The binder covers a surface of a bacterial DUF1064 domain-containing protein made up of a helical stretch, several neighboring strands and the loops around them.

Target sequence: MIALKPSMRMRALGRLKQGERNKTEIAYEDDVLKPAMQAGEVLWYAFEPWKIRIGKNCFYTPDYAVLSRNGQLECHEVKGHPRIFMDDAKVKVRAASAVMPFRFLVAFPIPKNEGGGWRTVEY

The binder is a nanobody (VHH), starting from this sequence: QVQLVESGGGLVQAGGSLRLSCAASGITFSSYSVAWYRQDPGKQRALVARIDYYAELEYDDSVKGRFTISRDNAKNTVHLQMNSLKPEDTAVYYCNALRWSTYSAYWGQGTQVTVSS

Predicted starting complex, target first:
Amino acid sequence: MIALKPSMRMRALGRLKQGERNKTEIAYEDDVLKPAMQAGEVLWYAFEPWKIRIGKNCFYTPDYAVLSRNGQLECHEVKGHPRIFMDDAKVKVRAASAVMPFRFLVAFPIPKNEGGGWRTVEY
Amino acid sequence: QVQLVESGGGLVQAGGSLRLSCAASGITFSSYSVAWYRQDPGKQRALVARIDYYAELEYDDSVKGRFTISRDNAKNTVHLQMNSLKPEDTAVYYCNALRWSTYSAYWGQGTQVTVSS
């Protein structure tokens, strides 16, 4: 379990090497995380700041770590479509959820012909 | 399906007023934090005004005393009354609805506000 101060959480340790955001992750950050931070609903977030050991030589790197206004740590995984959320990725999210006291959310864009926006599924 | 539709933008002379409206279908604004953002070319969207579901208000310092956000739950609309407009208020204005507990987020298409000197 990680207990963070807001200023320390803003400097939380990332991966040894930060990966490049794909277009879907950029859109999620721009449409959801940045506005939530500006509104005070999110206190801090970082892209891929750590990896989580979920078993022997088995690790899971969430796309985002998020600190919500109520002090809850969350891991957000961003996927382009629910149908392509592969079984092995789902297993890793569930395994991480079982060993860490964080909320684990998977975010999906809603197609424009269905109104657009974003929705999540919690694990 | 969810839609946010902005209206009320346009061209106005400095010192004038505009009233922006955002109408929602598919969600009930009273369950959301609803906000107006502005976007200048090449920049990120910046908060202008927000009203949360407790009706608490937040304004950017540059618009305090000039702009007023309000919500009409009966019509499921949110408004931005923009008074004493200045040329620097020229931007595209977007309506945003965010429910933080689920991270459900919706954006309108934007409405242009242009303030001439």

Residues are numbered sequentially along each chain, not by an antibody scheme. All structures and binding effects here are computed; none has been measured.

At the start, binder framework residues Y37, R45 and W107 meet the target's helical stretch at D31, P35 and Q38. In CDR3, the binder's third variable loop, Y103 nestles among target V32, V42, E74, H76 and L105. Around it, the backbones of binder S101, T102 and A105 form hydrogen bonds with target R103, T120 and W118, respectively. Each variant is built on and compared with the current lead, initially this design.

## Variant 1: Y106Q

What happens when Y106Q replaces a CDR3 aromatic ring with a flexible amide?

Result: The substitution is predicted to be harmless. The tyrosine rests against target I110 and G117, whereas glutamine hydrogen-bonds to the backbone of target G116. Binder Q44 also loses touch with target K34. The new bond may offset the lost packing, but with no clear gain the starting design stays.

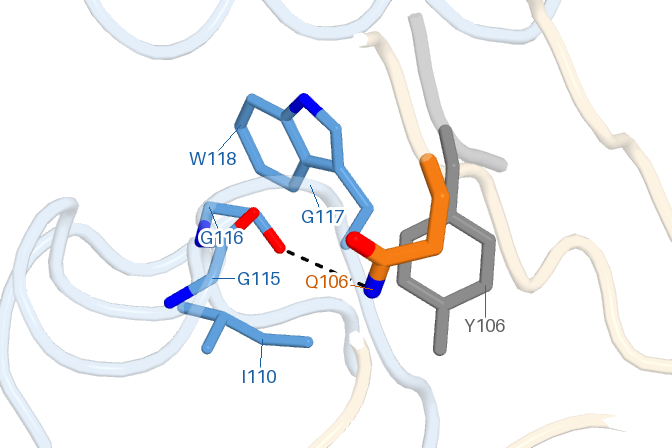
Y106Q beside target I110, G116 and G117, with the old side chain gray, the new one orange and target residues blue. Here and below, any dashes link polar atoms that lie close in one sampled model; a bond that most other predictions lack is treated as absent in the text.

## Variant 2: N96D+W100Y

How does CDR3 respond to N96D+W100Y, which adds an acid and shrinks a ring?

Result: The pair is expected to reduce affinity greatly and is dropped. Beforehand, binder N96 has no stable target contact and W100 leans on target E41. The variant cannot be placed reliably on the target, so contacts do not reveal which substitution is responsible.

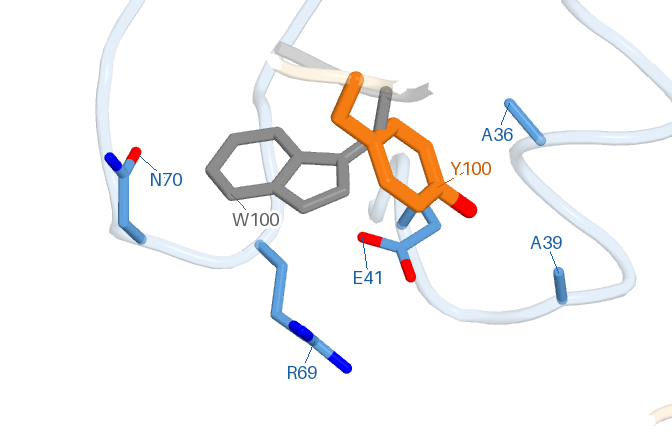
W100Y near target A36, A39 and E41, with the variant laid onto the earlier design's pose.

## Variant 3: Y103W+A105Q

What comes of enlarging two CDR3 side chains with Y103W+A105Q?

Result: This variant is far inferior by the score. In the current lead, binder Y103 is closely surrounded and hydrogen-bonds to target E74, while A105 pairs its backbone with target W118. No dependable binding arrangement emerges after the change. Crowding is plausible at either position, though the two are not separated here.

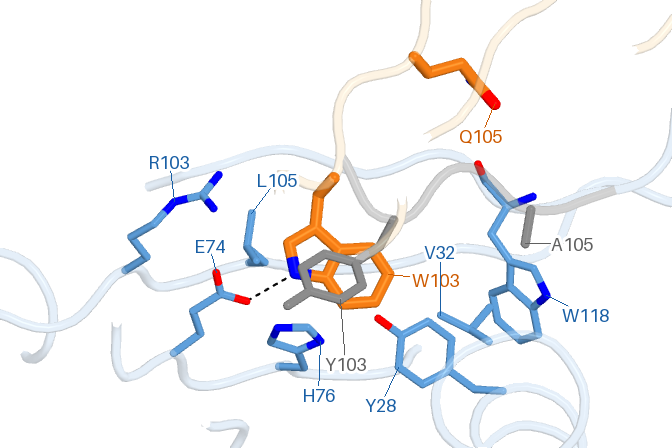
Y103W+A105Q among target V32, E74, H76, L105 and W118.

## Variant 4: N96V+Y106V

How do the two CDR3 valines of N96V+Y106V fare?

Result: They are predicted to be tolerated, leaving the current lead in place. Binder position 96 still makes no lasting contact. V106 only grazes target G115 to G117, giving up the tyrosine's packing, while binder V2 gains a backbone hydrogen bond with target G115. Again, the ring at 106 appears dispensable.

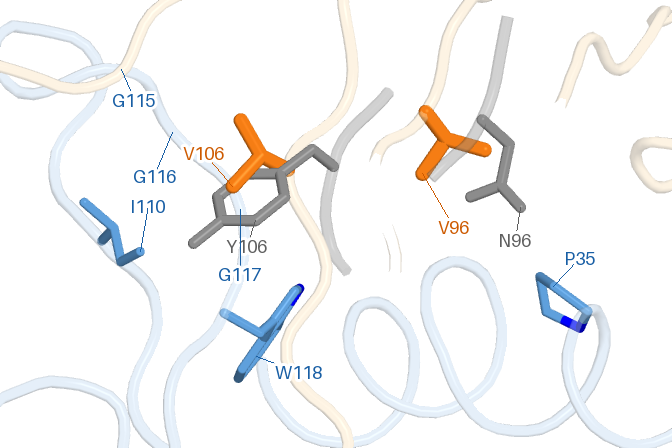
N96V+Y106V with target P35, I110 and G115 to W118.

## Variant 5: A105V

Do the two methyl groups that A105V adds to CDR3 matter?

Result: The substitution is computed to be unfavorable and is not kept. Alanine lies backbone to backbone with target W118, but with valine the binder's placement becomes uncertain. Such a close approach may leave little room for a branched side chain.

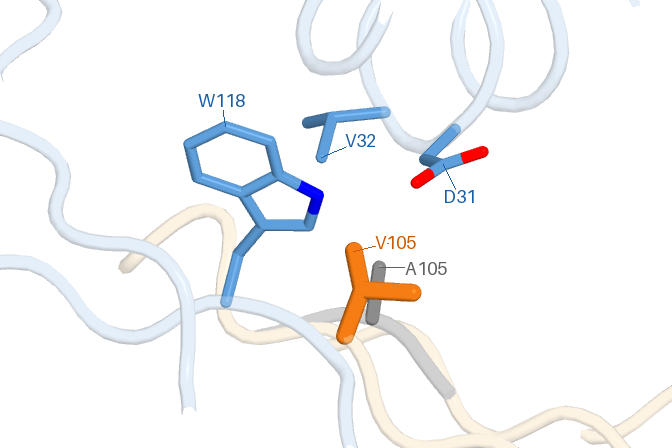
A105V beside target D31, V32 and W118.

## Variant 6: L98F+Y103R

What if L98F+Y103R puts a ring at one CDR3 position and a positive charge at another?

Result: The combination is predicted to be severely damaging. Binder L98 originally touches target A36, and Y103 sits among nonpolar and polar target side chains. The variant has no trustworthy modelled position. Arginine may be a poor stand-in for the ring, or phenylalanine may crowd the helix.

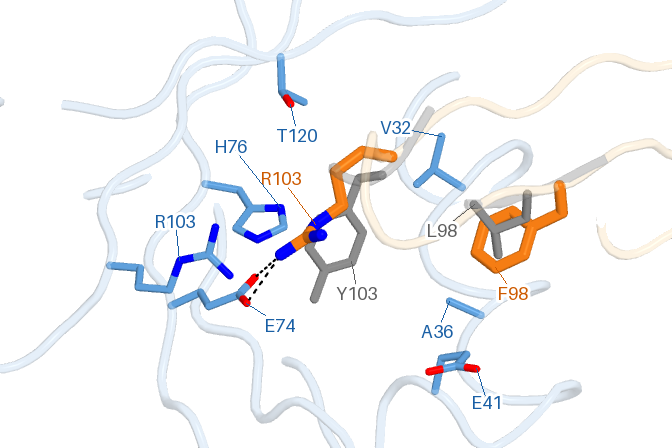
L98F+Y103R with target V32, A36, E74 and H76.

## Variant 7: T102A+Y103F

What follows when T102A+Y103F strips two hydroxyl groups from CDR3?

Result: Affinity is expected to stay about the same, and the pair is not adopted. Phenylalanine loses the hydrogen bond to target E74 but still lies against E74, H76 and L105, trading target V32 and V42 for R103 and T120. The backbone bonds from binder positions 101, 102 and 105 disappear, while binder W100 gains contacts with target V42 and S68. The loop seems to compensate by settling differently.

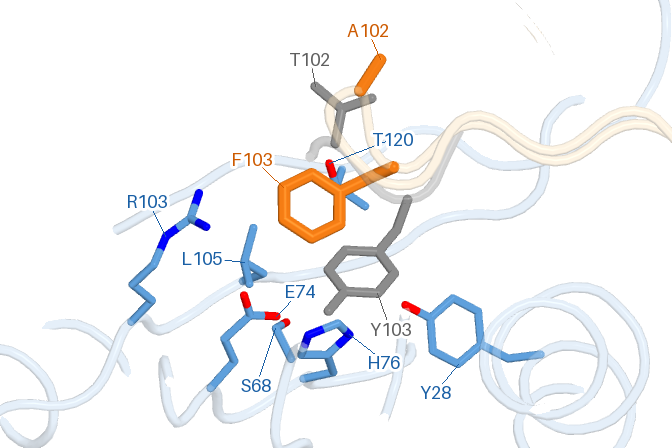
T102A+Y103F with target E74, H76, R103, L105 and T120.

## Variant 8: W100T

What does W100T do by swapping a bulky CDR3 tryptophan for a small polar residue?

Result: It is expected to enhance affinity, and this variant becomes the current lead. Both side chains rest against target E41, so the contacts alone do not explain the gain. One possibility is that a compact, polar group suits the acid's surroundings better than a large ring.

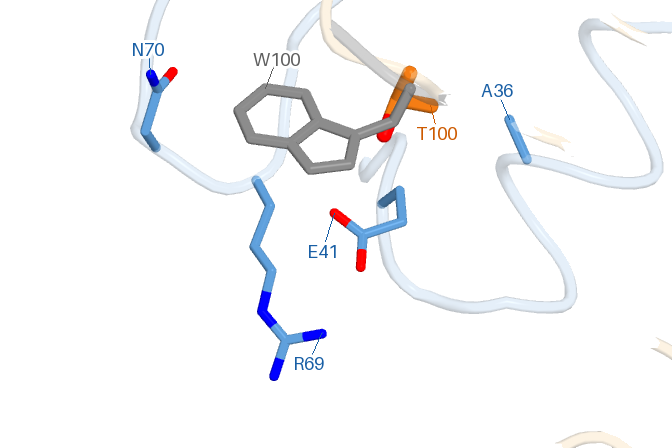
W100T near target A36, E41 and R69.

## Variant 9: S101L

How does a hydrophobic side chain fare next door in CDR3, with S101L?

Result: Leucine is predicted to be harmful, so serine stays. The backbone hydrogen bond to target R103 survives, but binder Y37 loses one to target Q38. Leucine finds no new partner, and may simply leave a greasy surface exposed to water.

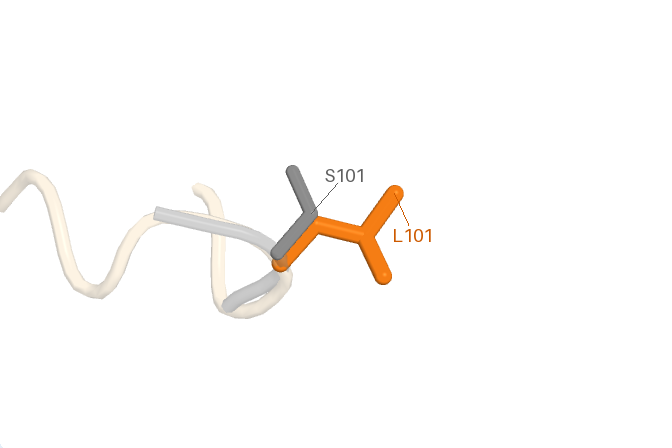
S101L, with no target residue close enough to be drawn.

## Variant 10: T100S+A105S

What is the effect of placing two serines in CDR3 through T100S+A105S?

Result: The pair is computed to be favorable, and both enter the current lead. Binder S100 keeps threonine's contact with target E41 and adds a hydrogen bond to it. S105 retains the backbone pairing with target W118, and also touches target V32 and bonds to the backbone of D31. Binder L47 now meets target Q38. Small hydroxyl-bearing residues seem to add polar contacts without crowding, though neither can be credited alone.

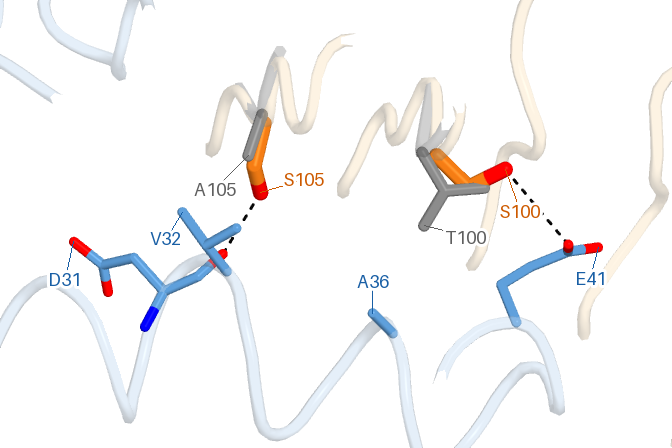
T100S+A105S with target D31, V32, A36 and E41.

## Variant 11: R50V+S105I

What happens when R50V+S105I makes one position each in CDR2 and CDR3 hydrophobic?

Result: The variant is inferior by the score and is set aside. Valine loses the contact that binder R50 makes with target A39. Isoleucine presses against target V32 and W118 and keeps the backbone pairing, but lacks serine's bond to target D31. Either loss could contribute, and the extra nonpolar contact apparently does not compensate.

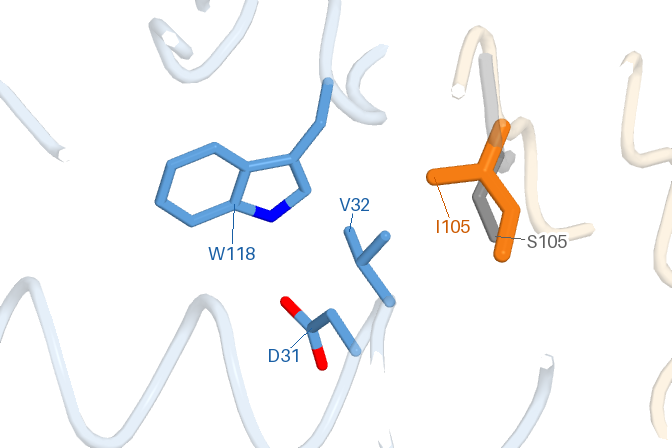
S105I beside target D31, V32 and W118.

## Variant 12: S105Y

How does S105Y, which carries the hydroxyl out on a ring, compare with serine?

Result: A large reduction in affinity is expected, so serine remains. It fits against target D31, V32 and W118, whereas the tyrosine variant yields no convincing complex. This single substitution supports the inference from A105V that space here is tight.

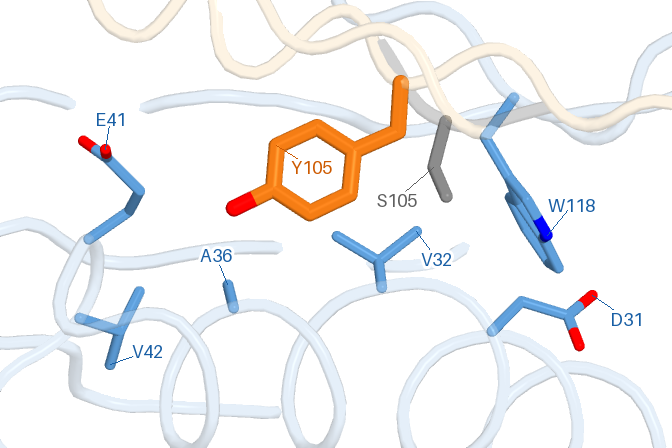
S105Y with target D31, V32, A36 and W118.

## Variant 13: S100H+S104M

What if S100H+S104M enlarges two other CDR3 serines?

Result: The pair is predicted to be very harmful and is discarded. Histidine still hydrogen-bonds to target E41 but no longer packs against it. Binder S104 only brushes target W118, and methionine merely extends that light contact to R119 and T120. Binder S105 also loses touch with target V32. The added bulk may disturb how the loop sits, with either substitution a possible cause.

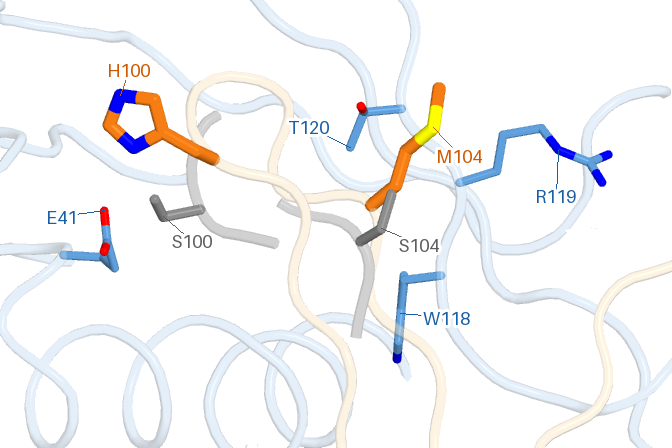
S100H+S104M with target E41, W118, R119 and T120.

## Variant 14: E58K

What does reversing a CDR2 charge with E58K do?

Result: It is predicted to be highly advantageous, and K58 joins the current lead. Glutamate scarcely reaches target Q38, while lysine hydrogen-bonds to that residue's backbone and lies against target A39. These residues end a helix, where exposed carbonyl oxygens generally welcome a positive donor, which may explain the gain.

Contacts shift elsewhere too. Binder S33 in CDR1 gains a hydrogen bond and packing with target E41, while S100 loses its packing there. Binder S105 gives up its contacts with target D31 and V32.

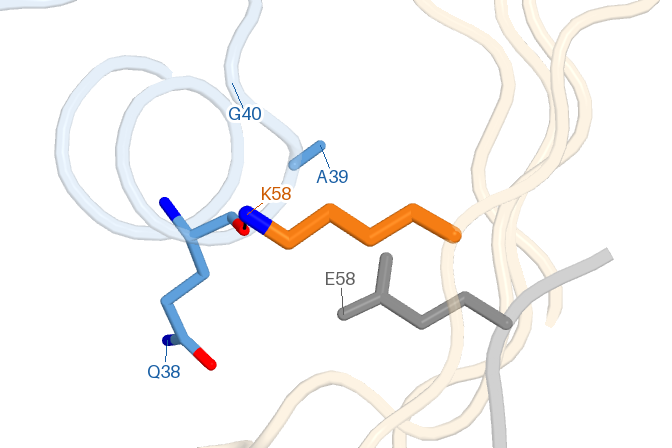
E58K beside target Q38, A39 and G40.

## Variant 15: D52F

How does exchanging another CDR2 acid for a ring, D52F, turn out?

Result: The exchange is computed to be unfavorable, and aspartate is retained. Binder D52 lies near the like charge of target E41 but forms a salt bridge with target R69. Phenylalanine replaces both with a contact to target A39, and binder S33 loses its hold on E41. Those lost interactions seem to outweigh any relief from repulsion.

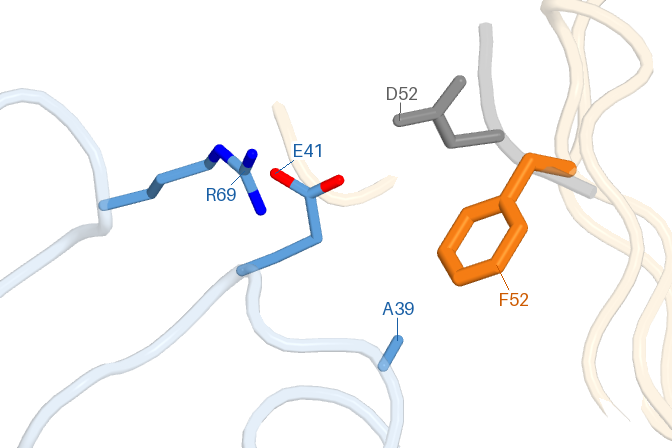
D52F with target A39, E41 and R69.

## Variant 16: K58E+S105A

What happens when K58E+S105A returns two binder positions to their starting residues?

Result: By the score, this variant is far inferior to the current lead. Glutamate forfeits lysine's bond to target Q38 and its packing with A39, and binder S33 disengages from target E41. Alanine preserves the backbone pairing with target W118. Together with variant 14, this suggests that position 58 accounts for much of the loss.

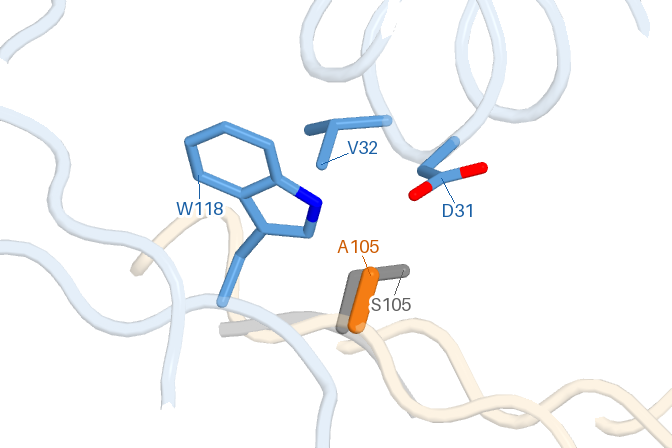
S105A beside target D31, V32 and W118.

## Variant 17: T102I+S105W

What does CDR3 make of the added hydrophobic surface in T102I+S105W?

Result: The pair is predicted to be strongly damaging and is not kept. Binder positions 102 and 105 maintain their backbone bonds to target T120 and W118. Tryptophan reaches target V32 and A36, but binder Y103 loses V32 and binder L98 loses A36. The ring appears to gain contacts by displacing its neighbors, although a contribution from isoleucine cannot be excluded.

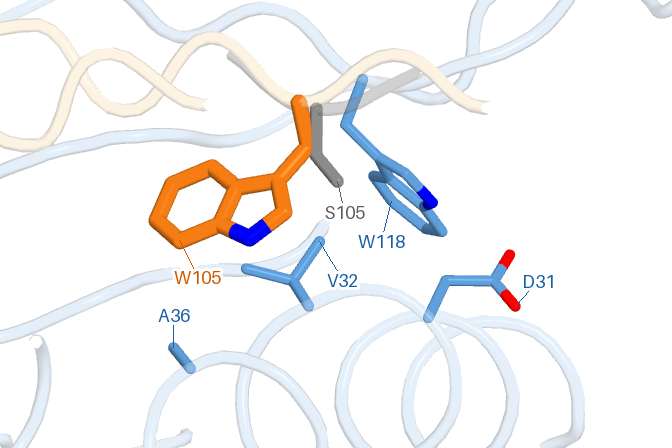
S105W with target D31, V32, A36 and W118.

## Variant 18: Y54Q+S105Y

What follows when Y54Q+S105Y removes a tyrosine from CDR2 and adds one to CDR3?

Result: This is expected to reduce affinity sharply, so the current lead stands. Binder position 54 only skims target R69 either way. Y105 keeps the pairing with target W118, bonds to the backbone of V32 and touches V32 and A36. Once again binder L98 and Y103 lose those partners, and binder R45 loses its salt bridge with target D31. Given variant 12, S105Y is the likelier cause.

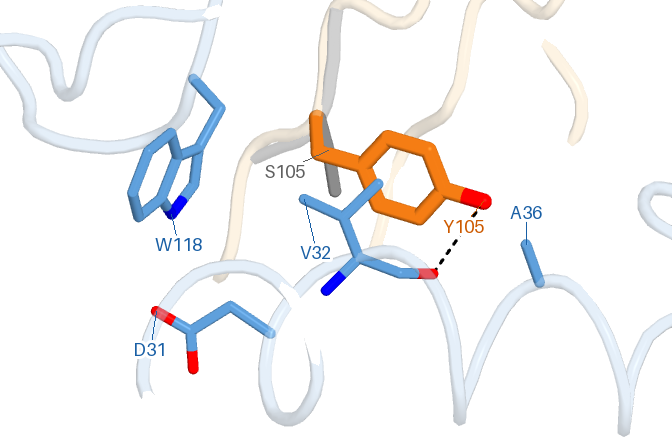
S105Y with target D31, V32, A36 and W118.

## What this target wants from a binder

The best design overall is variant 14, which carries W100S+A105S+E58K relative to the start. It is far superior to the starting design by the score, and its interface is predicted with confidence.

Final sequence: QVQLVESGGGLVQAGGSLRLSCAASGITFSSYSVAWYRQDPGKQRALVARIDYYAELKYDDSVKGRFTISRDNAKNTVHLQMNSLKPEDTAVYYCNALRSSTYSSYWGQGTQVTVSS

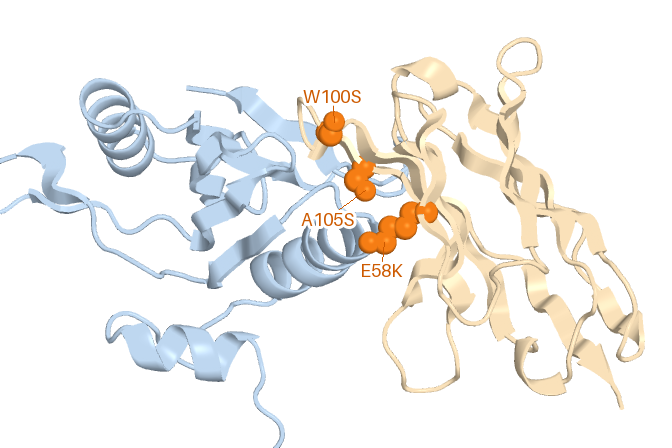
The whole final complex, with the target pale blue, the binder pale orange and the side chains that differ from the start as orange spheres.

The predictions favor a binder that holds the target's helical stretch with framework residues Y37, R45, L47 and W107 while CDR3 lies along the strands. Binder position 103 appears to suit a ring of tyrosine or phenylalanine size against target E74, H76 and L105. Tryptophan and arginine fare poorly there, though each appears only in a pair.

In binder CDR2, the predictions favor lysine at 58 by the helix end, and aspartate at 52 opposite target R69. The final model extends this charged network with salt bridges from binder R50 to target E41 and from binder E56 to target R69. In CDR3, small residues are preferred: serine or threonine at 100, and serine or alanine at 105. Position 106 is more permissive.

The main thing to avoid is bulk at binder position 105, where large rings can add contacts yet cost their neighbors existing ones. The predictions also disfavor glutamate at 58, phenylalanine in place of the salt-bridging D52, and leucine at 101, where its side chain has no target surface to rest against.